# Reading side-chain substitutions in a minibinder against a DinB-like protein

The target is a DinB-like domain-containing protein from Chloroflexota: MSKRASDPTAILARYVNGPTELEAAIVGFTEAELDTALDDESWTIRQIVHHVVDGDDIWKICVKIALGNSEATFSLQWYWDLPQTRWAESWAYAERPLEPSLALFAANRRHVEQLVQAIPGAWEREIMVEWPHQEKERVTVGWVIEMQASHVMGHVEDIQNIWQARKL

The starting design is a 76-residue minibinder: MIEILGGSEISEVDDSDVKASITFPVKAFGLERELRVVITDDVDVEDVEYEAEANDHFVTITVKYNGKTHILRYFF

The target site combines aromatic residues (Trp43, Trp59, Tyr79, Trp80, Trp131, Trp143) with polar ones, including Gln84, Glu135 and Glu137 on strands and loops, and a helical stretch around Ser150 and Asp158.

All structures and changes in binding here are computed, and none has been checked by measurement. Substitutions are always in the binder, and the partners they contact belong to the target.

## Mutant 1: F29L and L31Q

F29L with L31Q is predicted to improve binding over the starting design. In a binder loop, Leu29 keeps the phenylalanine's packing on Trp43 but gives up Gln84. On strand 3, Gln31 still lies against Leu38 and Asp158, and adds hydrogen bonds to Asn161 and the Asp158 backbone. An amide plausibly suits this partly polar patch better than leucine, though either substitution could be responsible. Both enter the running best.

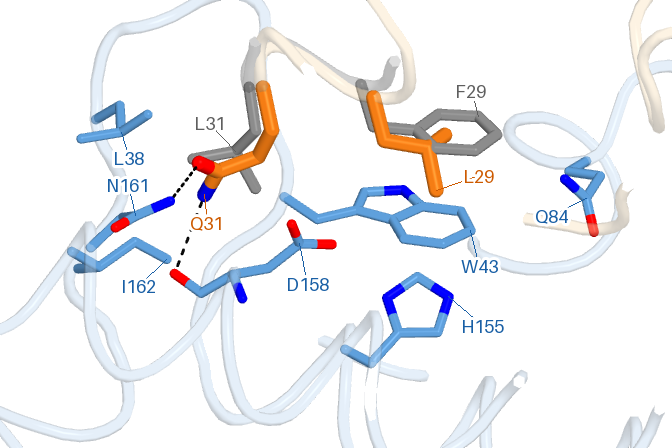
L31Q and F29L, with old side chains in gray, new ones in orange and target residues, including Leu38, Trp43, Asp158 and Asn161, in blue. Dashes in these pictures mark polar contacts in a single prediction; a bond that most other predictions lack is treated as absent in the text.

## Mutant 2: L29A and N55L

Our model estimates that L29A with N55L diminishes binding. Leu29 packs on Trp43, whereas alanine only grazes it and Ser42. Loop position 55 hardly reaches Pro132 as either residue, so lost hydrophobic contact at 29 is the likelier cause. Neither is kept.

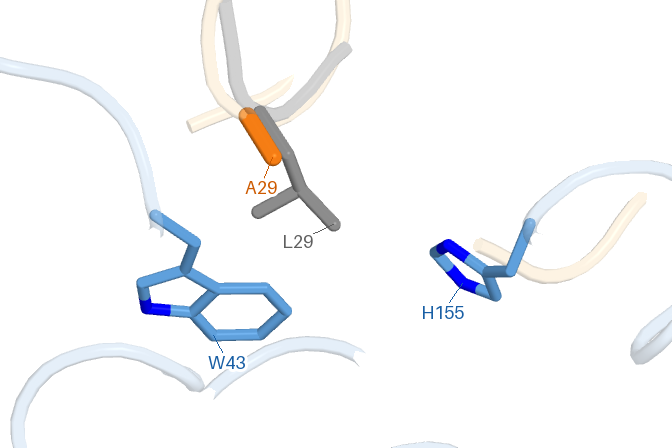
L29A beside target Trp43 and His155.

## Mutant 3: L29F, D56N and H57Y

Judged against the running best, L29F, D56N and H57Y confer diminished predicted binding. Phe29 extends its packing to Gln84 and Thr85, but the binder's 56–57 loop loses ground. Asn56 gives up Pro83. Tyr57 trades the histidine's hydrogen bonds to the Tyr79 and Leu82 backbones for one to the Trp80 backbone, and exchanges packing on Tyr79 and Gln84 for Pro132. Binder Phe58 also leaves Trp80, suggesting a poorer fit locally. All three are dropped.

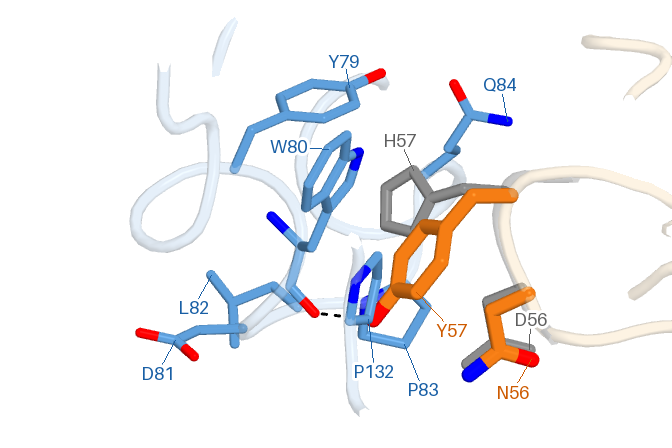
H57Y and D56N near target Tyr79, Trp80, Pro83, Gln84 and Pro132.

## Mutant 4: E12D, D15E and H57F

E12D, D15E and H57F together appear, in the prediction, to improve binding. Phe57 cannot make the histidine's hydrogen bonds, but keeps packing on Tyr79, Trp80 and Gln84, where a nonpolar ring may suit the aromatic neighbors. On helix 1, Asp12 forms a salt bridge with target Arg14 that glutamate lacked. Loop position 15 has no lasting contact either way.

The pose also shifts, letting binder Glu9 hydrogen-bond to Ser150 and the binder's Asp56 backbone to Gln84. Credit cannot be divided, and all three join the running best.

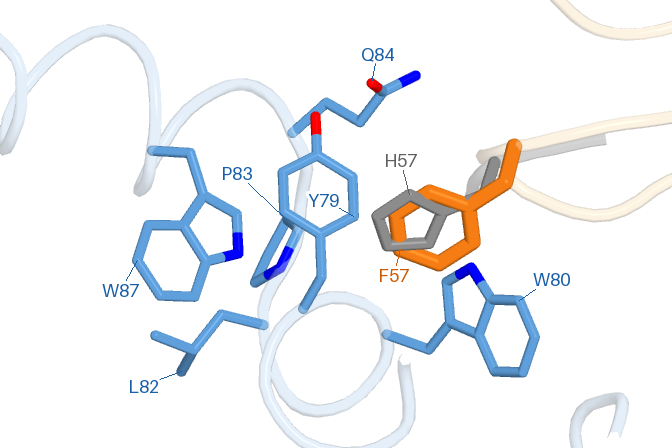
H57F among target Tyr79, Trp80, Leu82 and Gln84.

## Mutant 5: D12Q and I71L

Our model estimates that D12Q with I71L weakens binding. Neutral Gln12 loses the salt bridge to target Arg14, while Leu71 on strand 6 loses only a faint touch on Glu137. The pose moves, breaking hydrogen bonds from binder Glu9 to Ser150 and binder Gln31 to Asn161. Asp12 may help hold the binder in position. Neither substitution stays.

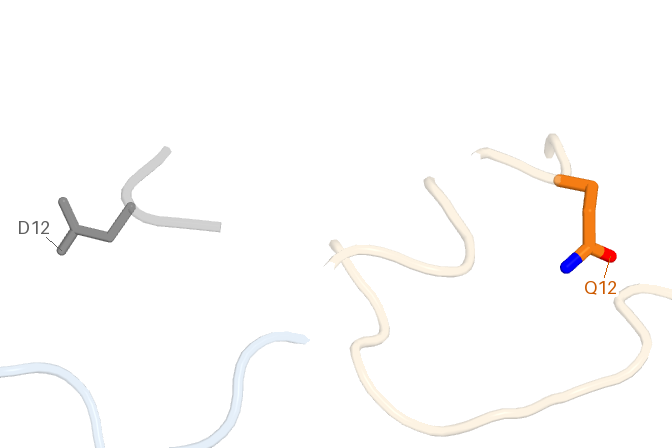
D12Q, with the old binder laid onto the new pose and no target residue near enough to draw.

## Mutant 6: E9Q, D56N and F75R

Against the running best, E9Q, D56N and F75R confer greatly diminished predicted binding. No reliable pose emerges, so only the old contacts can guide us. Glu9 on helix 1 hydrogen-bonds to Ser150, Asp56 to Gln84, and Phe75 on strand 6 nests among Trp59, Trp131, Trp143 and Met147. Putting a charge in that hydrophobic pocket is the leading suspect. The set is discarded.

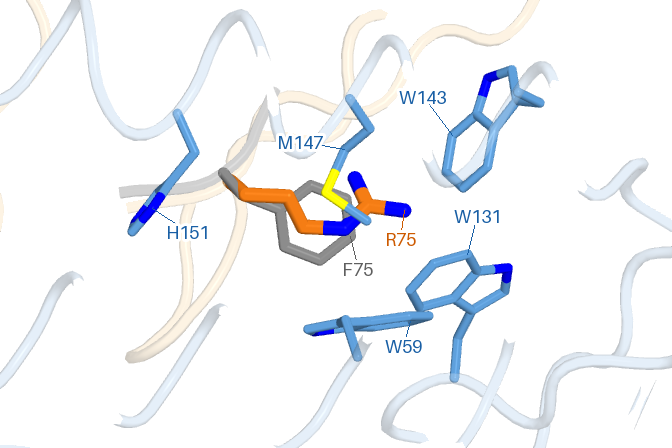
F75R with target Trp59, Trp131, Trp143 and Met147.

## Mutant 7: E9L and Q31Y

E9L with Q31Y is expected to impair binding. Leu9 exchanges the Ser150 hydrogen bond for packing on Met153 and Val156. Tyr31 spreads onto Ser42, Trp43, Ile48 and Ile162 and bonds to the Trp43 backbone, but loses glutamine's bonds to Asp158 and Asn161. The added packing may not repay the lost polar interactions, though the contacts alone leave this unsettled. Neither is retained.

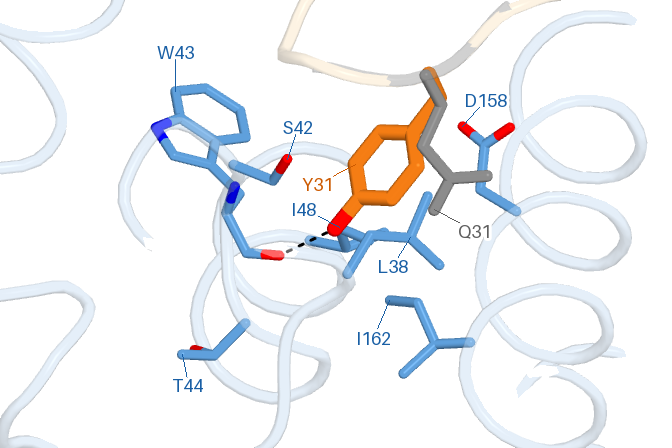
Q31Y among target Leu38, Trp43, Ile48, Asp158 and Ile162.

## Mutant 8: Q31S and R73L

Our model estimates that Q31S with R73L sharply diminishes binding. The shorter Ser31 hydrogen-bonds to Asp158 but misses Leu38 and Asn161. On strand 6, Leu73 keeps Trp131 and adds Trp143, yet cannot replace arginine's salt bridges to Glu135 and Glu137. Leaving those acids unpaired is probably costly, and the shifted pose also breaks helix 1 contacts. The running best stands.

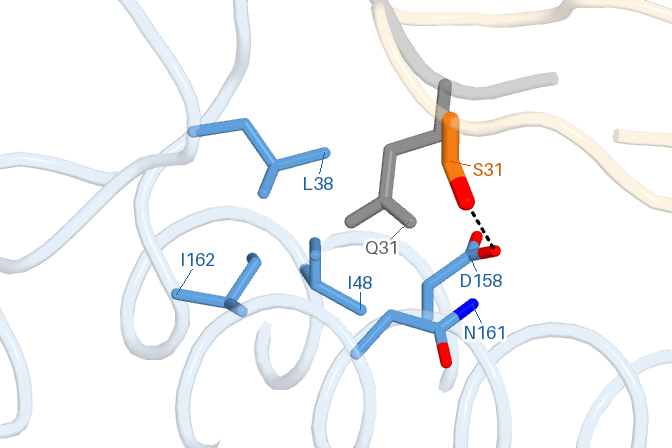
Q31S near target Leu38, Asp158 and Asn161.

## Mutant 9: D12E, R33G and F57Y

Judged against the running best, D12E, R33G and F57Y confer much weaker predicted binding. Glu12 keeps its charge but loses target Arg14 as the pose shifts. Glycine at 33, on strand 3, removes both the Asp158 salt bridge and packing on Gly154, and may loosen the strand. Tyr57 preserves the ring's packing and adds bonds to the Trp80 and Leu82 backbones, so the other two look more suspect. None is kept.

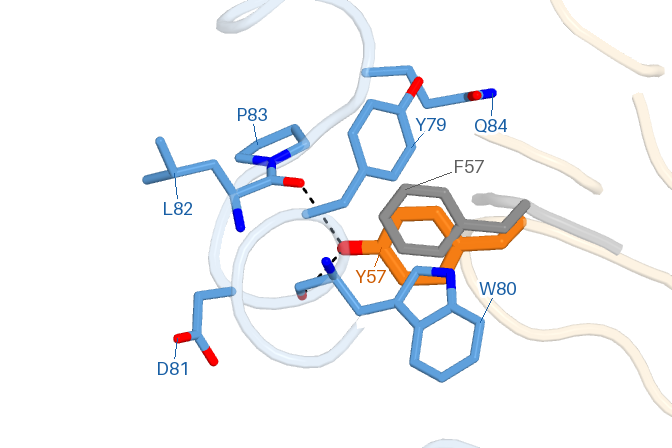
F57Y beside target Tyr79, Trp80, Leu82 and Gln84.

## Mutant 10: R73H, Y74R and F75Y

R73H, Y74R and F75Y, all on strand 6, are predicted to impair binding severely. His73 retains Trp131 but loses Glu135 and Glu137. Arg74 gives up the tyrosine's light touch on Ser150 and Gly154. Tyr75 keeps Trp59 and Met147 but leaves Trp131 and Trp143 for His151, perhaps because its hydroxyl is hard to accommodate. All three are dropped.

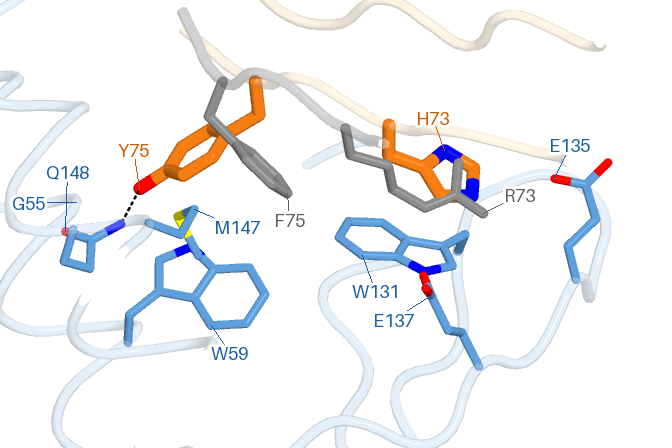
F75Y and R73H with target Trp59, Trp131, Glu135, Glu137 and Met147.

## Mutant 11: D12E and R73S

Our model estimates that D12E with R73S greatly reduces binding. Ser73 only brushes Trp143, losing arginine's packing on Trp131 as well as its salt bridges. Glu12 again misses target Arg14, and the pose moves. Leucine, histidine and serine at 73 all point to a need for a long, positive side chain, although none is tested alone. The running best is unchanged.

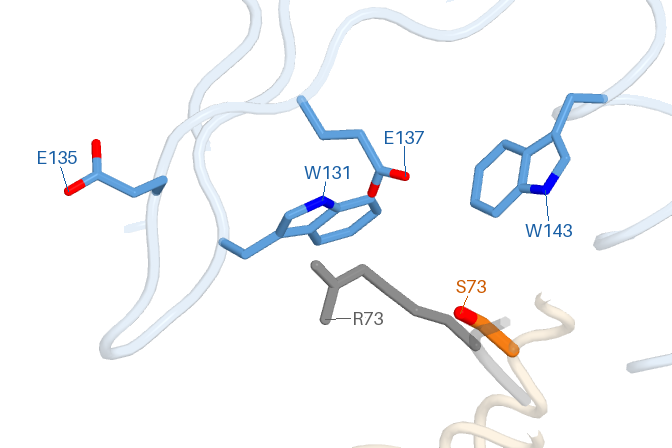
R73S near target Trp131, Glu135, Glu137 and Trp143.

## Mutant 12: E32P and V43A

Relative to the running best, E32P and V43A confer improved predicted binding. Direct contacts do not explain it: Pro32 on strand 3 just grazes Leu38, and binder loop position 43 makes no steady contact before or after.

Elsewhere, binder Glu3 and Glu9 gain salt bridges to target Arg4, and binder Leu5 packs on it, so the effect may be indirect. Binder Asp12 loses Arg14 and binder Gln31 loses Asn161, suggesting that neither contact is essential. Both substitutions are carried forward.

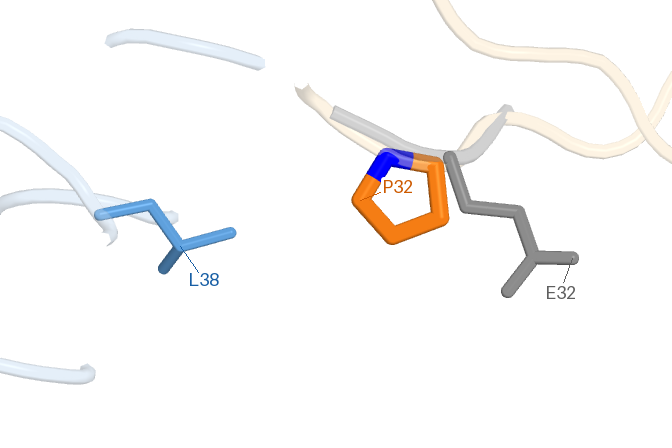
E32P beside target Leu38.

## Mutant 13: E9I, R33K and F75Y

E9I, R33K and F75Y are expected to impair binding substantially. Ile9 loses both Arg4 and Ser150, and the binder's other new Arg4 contacts go as the pose shifts. Lys33 keeps the Asp158 salt bridge and a bond to the Gly154 backbone, but no longer packs on Gly154. Tyr75 this time loses Trp59, again engaging only part of the pocket. Any of these could contribute, and none is kept.

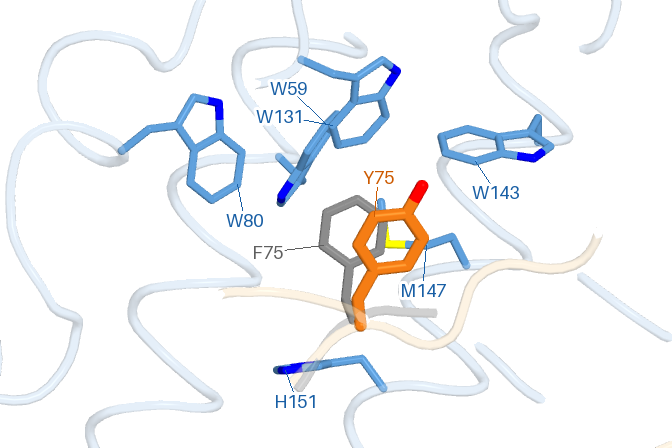
F75Y among target Trp59, Trp131, Trp143 and Met147.

## Mutant 14: L29F and D56N

Our model estimates that L29F with D56N markedly diminishes binding. Phe29 retains leucine's contacts with Trp43, His51 and His155 and adds Gln84. Asn56 keeps its own backbone bond to Gln84, but loses the packing and the bond to that residue's backbone. Subtle crowding around Gln84 is possible, but these modest changes hardly account for so large a drop. Both are rejected.

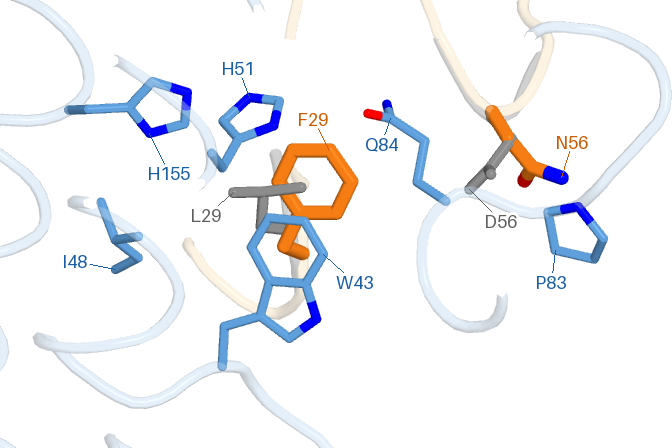
L29F and D56N near target Trp43, His51, Gln84 and His155.

## Mutant 15: D14E and F58W

Judged against the running best, D14E and F58W confer diminished predicted binding. In a binder loop, Glu14 loses aspartate's contact with Ser2. On strand 5, Trp58 packs on Trp80, Trp131 and Pro132 just as phenylalanine does. The larger ring finds no new partner and may disturb its neighbors, since binder Arg73 loses Glu135. Neither is adopted.

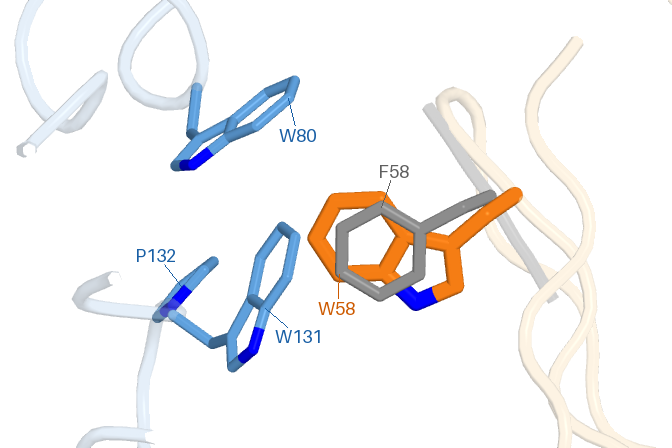
F58W against target Trp80, Trp131 and Pro132.

## The best design

Mutant 12 is the overall best, carrying E12D, D15E, F29L, L31Q, E32P, V43A and H57F. Its modelled interface is confident, and its predicted binding is far better than the starting design's.

Its sequence is: MIEILGGSEISDVDESDVKASITFPVKALGQPRELRVVITDDADVEDVEYEAEANDFFVTITVKYNGKTHILRYFF

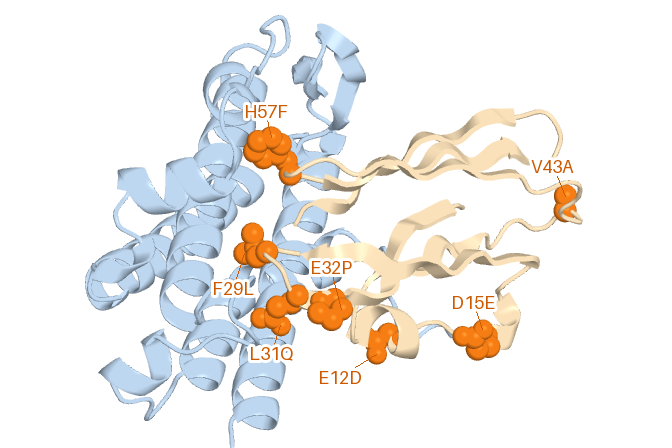
The whole final complex, with the target in pale blue, the binder in pale orange and side chains that differ from the start as orange spheres.

## What this target wants

Since substitutions come in groups, each preference is an inference. The predictions favor phenylalanine at binder position 75 for the pocket of Trp59, Trp131, Trp143 and Met147, and at 57 and 58 around target Trp80. At 29, they favor leucine against Trp43 over either alanine or phenylalanine.

Around this packing, they favor binder Arg73 for Glu135 and Glu137, binder Arg33 for Asp158, and glutamine at 31 between Leu38 and Asp158. Acidic binder residues complete the interface: Glu9 for Arg4 and Ser150, Asp12 near Arg4, and Asp56 at Gln84.

The predictions argue against a hydroxyl or charge at 75, replacing either arginine, neutralizing 9 or 56, and lengthening Asp12. Larger rings at 31, 57 and 58 also appear only in mutants with weaker predicted binding, even where they add contacts.